# Fitting a nanobody to Mediator complex subunit 10

Let's begin with a leucine near the C-terminal end of our target, Mediator complex subunit 10. It sits on a helix, in a hydrophobic patch with charged residues at one end, and our starting nanobody gathers around it.

The target: MSTSNEIAQLNQLLSDIKVLMGSLSILDTATLNKDQVSIATALDAINFRVSEINKIVSNLNLRNPTNLMELPINEIWNELSKPNPDTKVLHSLFDDQIDTVRKTALSEILTLSIE

The starting nanobody: QVQLQESGGGSVQAGGSLKLSCAASGRTSDIVLMGWFRQAPGQDREFVATIADRGSTNYADSVKGRFTISRDNAKNTGYLQMNSLKPEDTAVYYCAALQPDRGLGGSLIAYWGQGTQVTVSS

Predicted starting complex, target first:
């Protein structure tokens, strides 16, 4: 994979993280309002976006095995598969781990810009 | 566009301390990452530390516990506090920043300073 392809994947990863965090915010509001349609829609969006992020992270880890990015994928999917996922549990799973992935991706883009 | 200006470099004896500054000017409101890299003679430029807009930091293993990166978003300035300096820290230190391109959904663009010399004597 070329450097420009890797930078494109890192940018897509950062975009996907932004969308995921937005979907979490939507879930919070829908939960407070007890809006079951919006809850279901937000959970579907979160699940899709986690899957897309995981695909990119897995591909990047294969290319750069010494700079591994990890998500707590099993824990996230276990919570998302529950009939009534707990928004507090989802936030606790995402707060540090998604930030770690984000900061790693940002630093890697800067490193690759050296050439 | 962003312009970066380093300051604070110089000569110091081993065990000493220096603080580098990197002032950003131009369009600075959406810098998502600031960082420091260094290049010793005959070596490739290498990662030292980065700090994201949310405050999260990364450090090279060789500087962990000795160097501290920080940023003042109000002043658009990044800092690198370097303590317990060793001769192998001798290098030109470059400030860098990442900022989204002005376009919609813009890709991140890297900007680099001109570098400041740090020399650590035995």

Every structure here, and every gain, loss or tie, is a computational estimate rather than a measurement. Numbering runs sequentially along each chain, without an antibody scheme, and residues are the binder's unless assigned to the target.

Our leucine is target Leu110, surrounded by the binder's Leu33, Phe37, Ala96, Leu98 and Trp112. At the charged end, Asp53 forms a salt bridge with target Arg102, and Ser56 hydrogen-bonds to target Asp99. Each trial mutates the best design so far, which we call the reference.

## Trial 1: glutamate in place of Asp53, isoleucine in place of Asn58 and Gly106

Set against the reference, predicted affinity comes out far behind. In CDR2, Asp53 and Asn58 normally engage target Arg102, Lys103 and Ser107. The variant has no reliable placement, so we cannot tell which mutation is responsible.

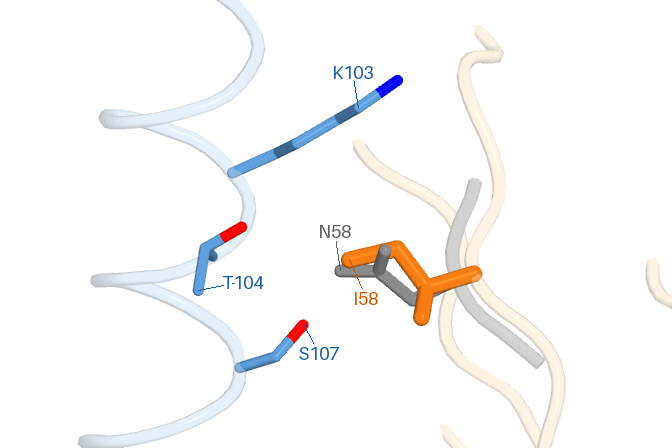
Isoleucine (orange) in place of Asn58 (gray), with target Lys103, Thr104 and Ser107 in blue. Here and below, any dashes link polar atoms that lie close in one sampled model; the text counts only contacts that most of the models share.

## Trial 2: isoleucine in place of Asn58 and Gly106, valine in place of Ser107

The prediction is an improvement, and all three mutations carry forward. Ile58 gives up asparagine's hydrogen bond to target Ser107 but still rests against target Lys103, whose hydrocarbon stem may suit it. In CDR3, Ile106 only grazes target Asn11 and Val107 finds no lasting partner, so the gain has no clear source.

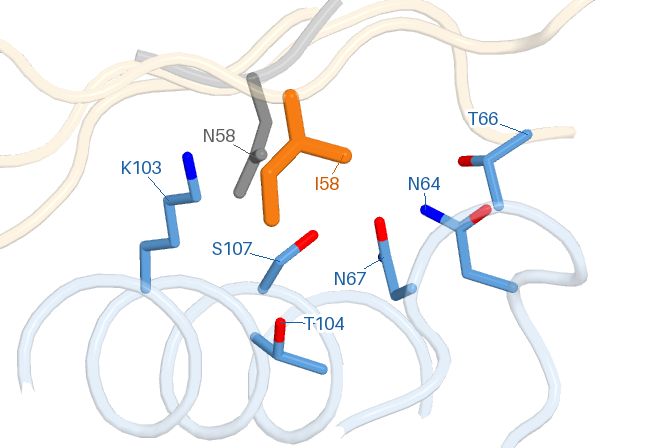
Isoleucine in place of Asn58, near target Lys103, Thr104 and Ser107.

## Trial 3: isoleucine in place of Leu33, alanine of Leu98, tryptophan of Pro100, valine of Ala110

With these four on the binder, predicted affinity rises, giving us a new reference. In CDR1, Ile33 keeps target Leu106 and Leu110 and adds target Ser107. In CDR3, Ala98 surrenders most of leucine's packing, while Trp100 reaches target Leu14 and Ser15, and Val110 settles against target Leu110 and Ser113.

Leu108 also gains a backbone hydrogen bond to target Asn11, though Trp112 leaves target Leu110. The broader footprint plausibly helps, but no mutation is isolated.

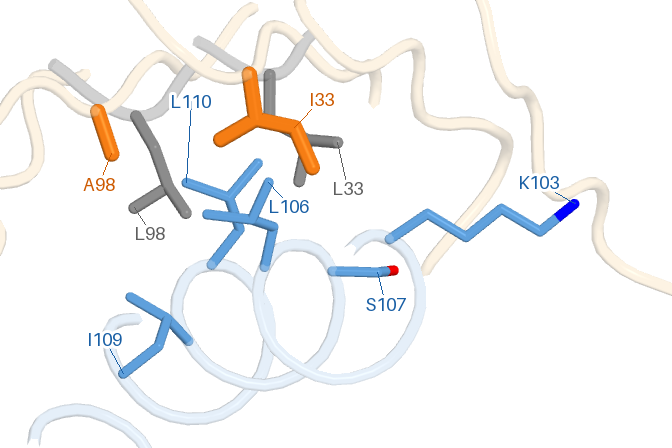
Isoleucine in place of Leu33 and alanine in place of Leu98, with target Leu106, Ile109 and Leu110.

## Trial 4: tyrosine in place of Val32, methionine of Ser56, isoleucine of Thr57

Incorporating these is predicted to reduce affinity sharply, and no dependable complex emerges. Tyrosine may crowd target Leu106, where valine fits, and methionine lacks the hydroxyl that serine offers target Asp99.

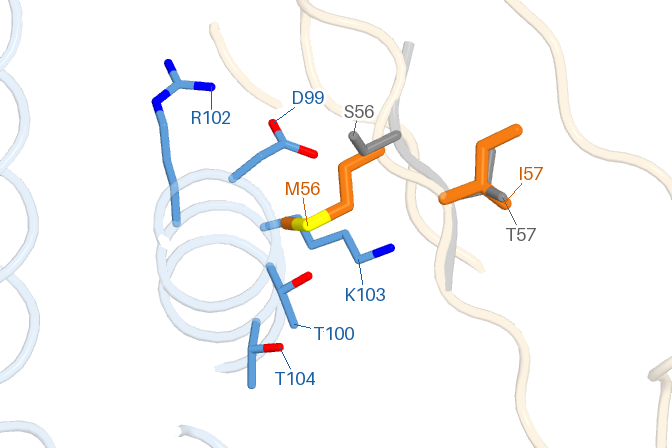
Methionine in place of Ser56 and isoleucine in place of Thr57, overlaid on the reference pose near target Asp99 and Lys103.

## Trial 5: isoleucine in place of Ala52, aspartate of Ser56, leucine of Ile106

As modelled, this variant seems to bind about as strongly as the reference, which stays. Ile52 leans on target Lys103 and Leu106, and the binder's Leu106 makes a backbone hydrogen bond to target Asn11. But Asp56 trades a hydrogen bond for like charge beside target Asp99, so gains and losses may cancel.

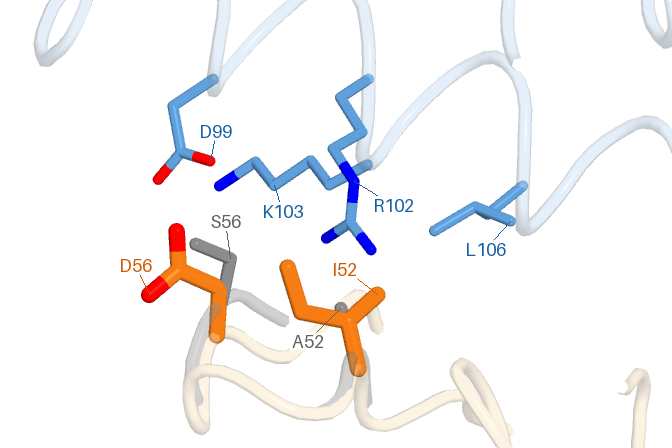
Isoleucine in place of Ala52 and aspartate in place of Ser56, with target Asp99, Lys103 and Leu106.

## Trial 6: methionine in place of Arg54, leucine of Ser56, serine of Ala97 and Val107

Variant versus reference: far worse by prediction, with no trustworthy pose. Leucine cannot keep the hydrogen bond to target Asp99, and Ser97 would bring a hydroxyl near target Leu110. Either might contribute.

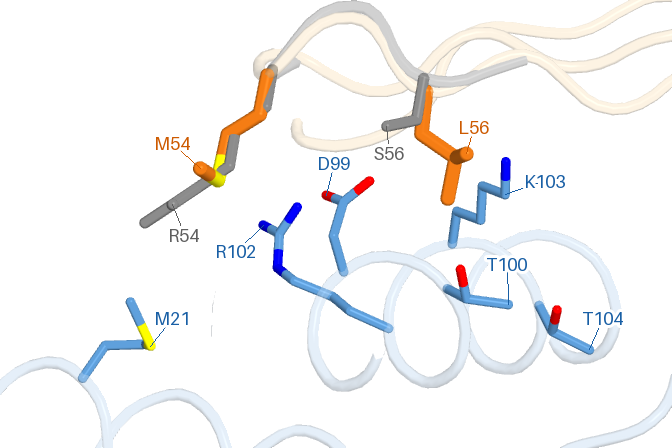
Leucine in place of Ser56 and methionine in place of Arg54, overlaid on the reference pose near target Asp99 and Arg102.

## Trial 7: threonine in place of Ala52, glutamate in place of Asp53

Computed affinity comes out even, and neither mutation is kept. The longer Glu53 preserves the salt bridge to target Arg102, so glutamate can be accommodated here. Thr52 meets target Lys103, while Val32 slips off target Leu106.

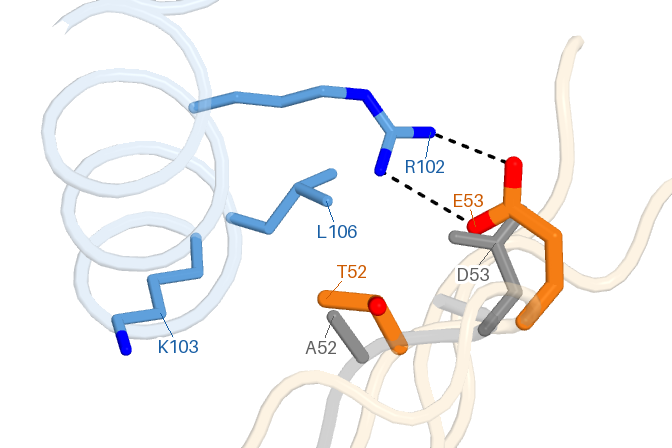
Threonine in place of Ala52 and glutamate in place of Asp53, with target Arg102 and Lys103.

## Trial 8: lysine in place of Ile33, glutamate of Gly35 and Thr50, leucine of Asp53

The prediction is a steep decline, and the binder cannot be placed with confidence. Three new charges would face the largely hydrophobic stretch from target Leu106 to Leu110, and the salt bridge loses its acid. Burying unpaired charges is probably costly.

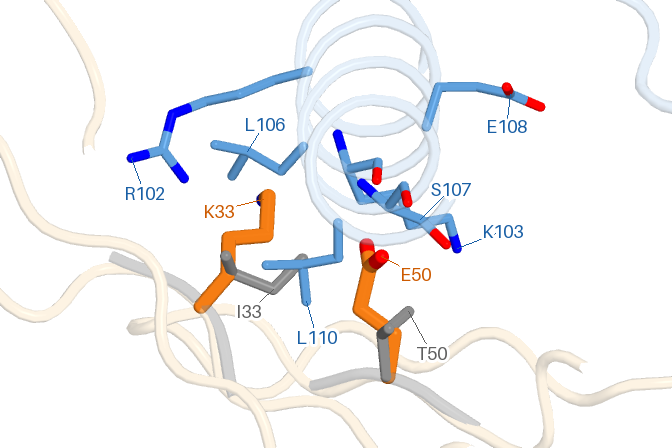
Lysine in place of Ile33 and glutamate in place of Thr50, overlaid on the reference pose near target Leu106, Ser107 and Leu110.

## Trial 9: leucine in place of Ile33, tyrosine of Trp100, alanine of Val110

With these on the binder, predicted affinity falls a long way. Each swap looks mild, but together they alter side chains covering target Leu14, Leu106 and Leu110. Without a reliable structure, the cause stays open.

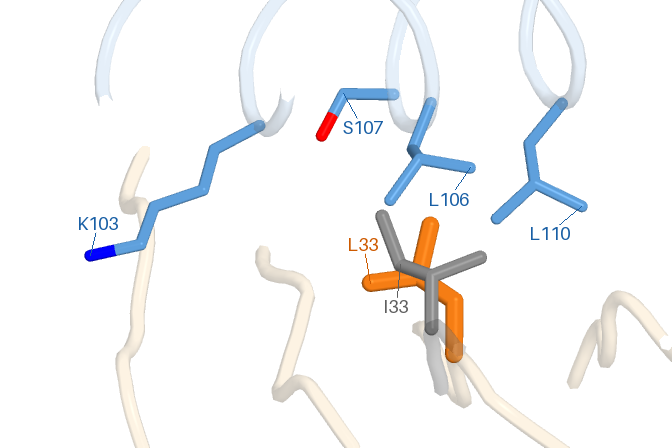
Leucine in place of Ile33, with target Leu106, Ser107 and Leu110.

## Trial 10: alanine in place of Val32, proline of Ala52, lysine of Arg54, tyrosine of Ser56

Making these mutations is expected to cut affinity greatly. Lys54 gains a backbone hydrogen bond to target Arg102, but Tyr56 loses the bond to target Asp99, Thr57 loses its bond to target Lys103, and Ile58 leaves target Lys103 and Thr104. A loosened CDR2 is the likely explanation.

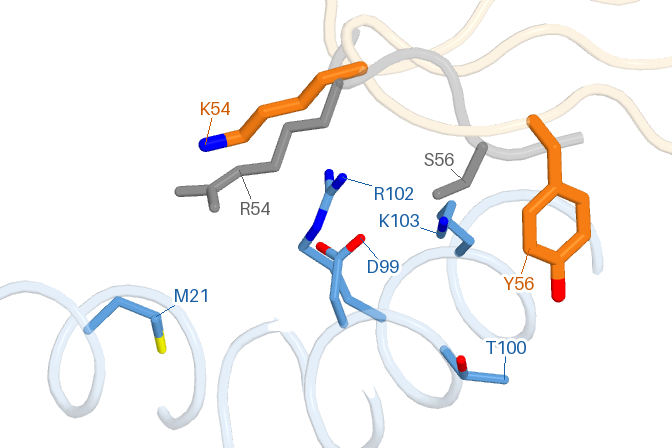
Lysine in place of Arg54 and tyrosine in place of Ser56, with target Asp99, Arg102 and Lys103.

## Trial 11: asparagine in place of Ile58, tyrosine of Trp100, glutamate of Ile106, glycine of Leu108

The modelled variant seems to bind less strongly than the reference, and its pose shifts. Tyr100 hydrogen-bonds to the target backbone at Leu14 and Lys18, and Arg54 pairs with target Asp96. Apparently that cannot repay the packing lost by positions 58 and 108, or Ile33's departure from target Leu110.

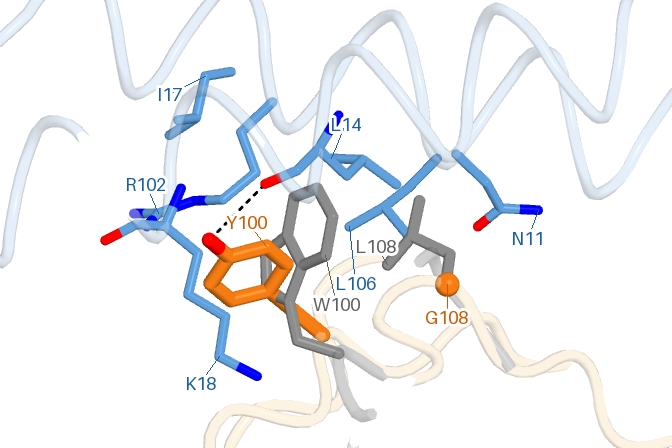
Tyrosine in place of Trp100 and glycine in place of Leu108, near target Asn11, Leu14 and Lys18, with the old binder overlaid on the new pose.

## Trial 12: leucine in place of Ile33, phenylalanine in place of Leu108

Against the reference, the computed verdict is far worse, with no convincing pose. Phenylalanine might be too bulky where Leu108 meets target Ile109, but we cannot separate that from the mutation at 33.

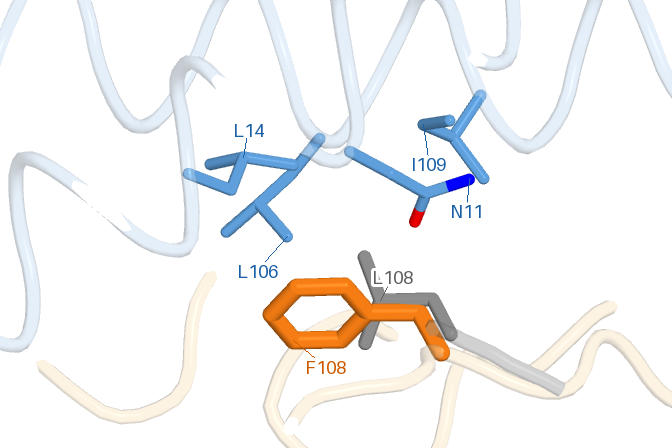
Phenylalanine in place of Leu108, overlaid on the reference pose near target Asn11 and Ile109.

## Trial 13: glycine in place of Asp30, threonine of Ile33, serine of Arg102, proline of Leu108

Predicted affinity comes out far behind, and the placement is uncertain. The binder's Asp30 and Arg102 have no stable contacts to lose. More plausibly, threonine is too polar beside target Leu110, or proline disturbs the backbone bond to target Asn11.

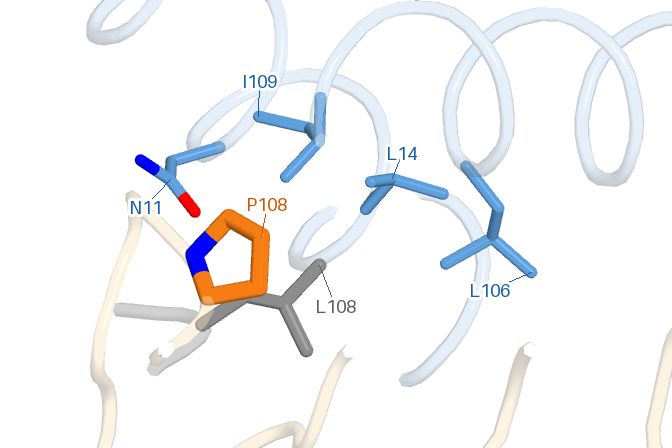
Proline in place of Leu108, overlaid on the reference pose near target Asn11 and Ile109.

## Trial 14: aspartate in place of Ala52, isoleucine in place of Val107

The prediction shows no real departure from the reference, which stands. Asp52 forms a salt bridge with target Arg102 but also approaches target Asp99, so repulsion may offset attraction. Ile107, like valine, merely brushes target Asn11.

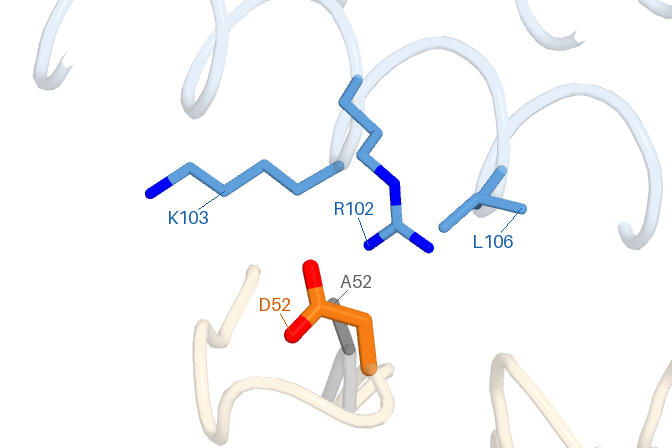
Aspartate in place of Ala52, with target Arg102, Lys103 and Leu106.

## Trial 15: lysine in place of Ile33, glutamate of Arg54, serine of Thr57

With these three, computed affinity drops steeply and no firm pose appears. Glutamate removes a like charge near target Arg102, which sounds helpful. But lysine again points a charge toward target Leu106 and Leu110, making it our main suspect.

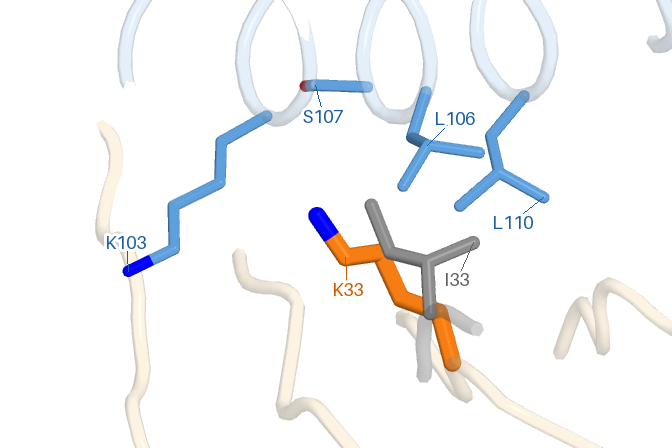
Lysine in place of Ile33, with target Leu106, Ser107 and Leu110.

## Trial 16: leucine in place of Val107, isoleucine in place of Leu108

Incorporating this pair is predicted to reduce affinity. Yet position 107 still grazes target Asn11, and Ile108 keeps both the backbone bond there and the packing against target Ile109. The contacts don't explain this loss.

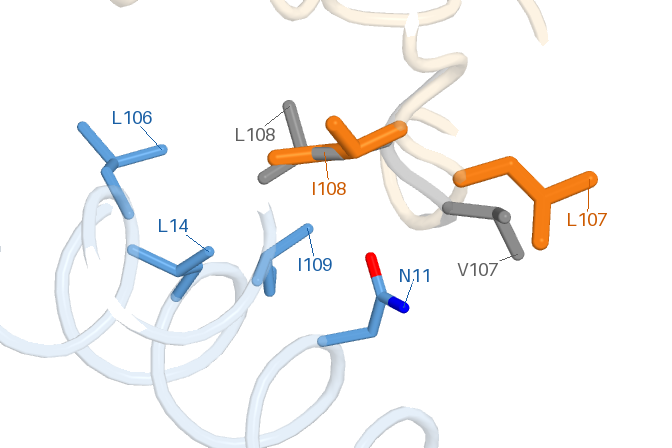
Isoleucine in place of Leu108 and leucine in place of Val107, with target Asn11 and Ile109.

## Trial 17: lysine in place of Gly105, threonine in place of Leu108

This variant seems, in the model, to bind about as strongly, and we keep the reference. Lys105 finds no steady partner, and Thr108 lets go of target Ile109 and the bond to target Asn11. Those contacts appear dispensable here.

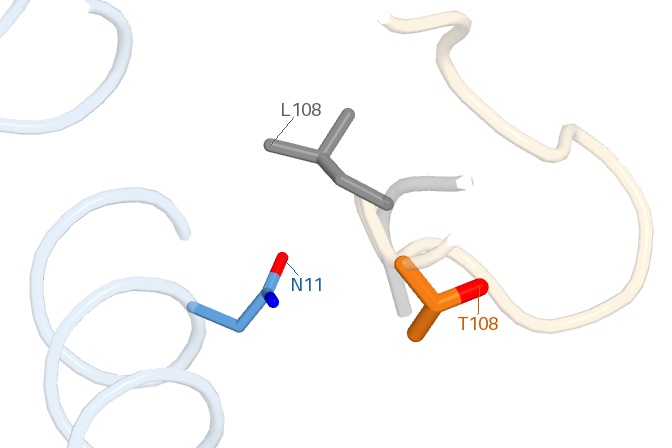
Threonine in place of Leu108, near target Asn11, with the old binder overlaid on the new pose.

## Trial 18: tyrosine in place of Trp100, serine of Leu108, alanine of Val110

Variant versus reference: equivalent by prediction, so nothing carries forward. All three positions lose packing, but Tyr100 hydrogen-bonds to target Lys18, Ala96 meets target Ile114, and Ile106 closes on target Asn11. These new contacts may compensate.

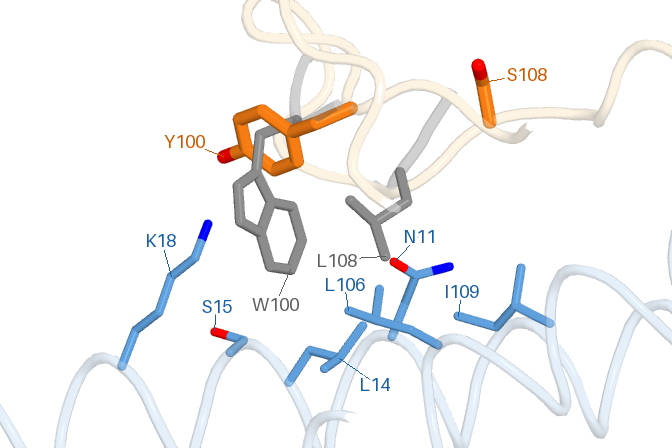
Tyrosine in place of Trp100 and serine in place of Leu108, with target Asn11, Leu14 and Lys18.

## Trial 19: asparagine in place of Asp30, threonine in place of Ala52

Predicted affinity comes out ahead, and both mutations are kept. Thr52 lies against target Lys103 and Leu106, where alanine hardly reaches the helix. Arg54 meets target Met21 and Gly105 gains a backbone hydrogen bond to target Lys18, though Ile58 leaves target Thr104. Asn30 has no lasting contact, but Thr52 only ties when paired with Glu53, so we cannot credit threonine alone.

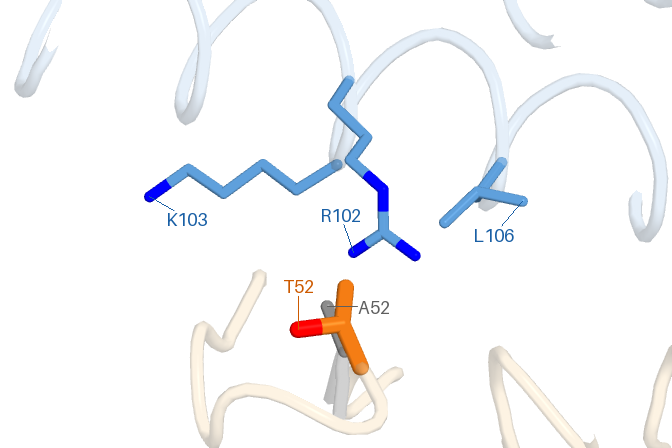
Threonine in place of Ala52, with target Arg102, Lys103 and Leu106.

## What this target wants

That last variant is our best overall. It combines trials 2, 3 and 19, and is predicted to bind far better than the start, through a confidently modelled interface.

The final nanobody: QVQLQESGGGSVQAGGSLKLSCAASGRTSNIVIMGWFRQAPGQDREFVATITDRGSTIYADSVKGRFTISRDNAKNTGYLQMNSLKPEDTAVYYCAAAQWDRGLGIVLIVYWGQGTQVTVSS

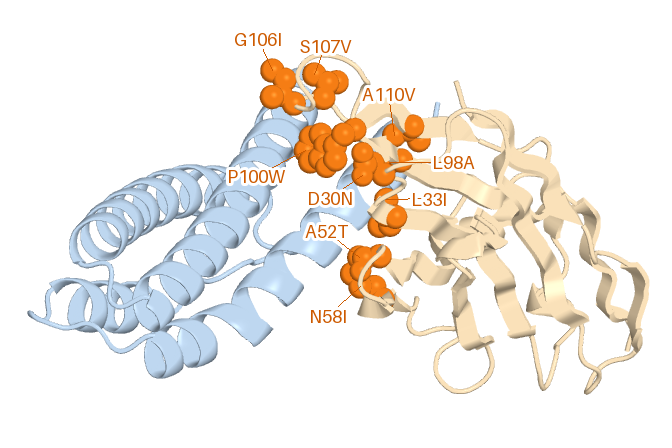
The final complex, with the target pale blue, the binder pale orange and side chains that differ from the start as orange spheres.

The predictions favor a hydrophobic cover over target Leu106, Leu110 and Ile114, supplied by the binder's Val32, Ile33, Ala96 and Val110, with framework Phe37 and Trp112. An aromatic residue at 100 extends the interface toward target Leu14, Ser15 and Lys18; tryptophan is retained, while tyrosine ties in only one combination.

At the charged end, they favor an acid at 53 for target Arg102, a small hydrogen-bonding serine at 56 for target Asp99, and the branched Thr52 and Ile58 against target Lys103.

They argue against charge or polarity at 33, bulk at 56, and phenylalanine or proline at 108, where small polar residues can be tolerated. Each warning comes from mutations made in combination, so take it as a lead to test one mutation at a time.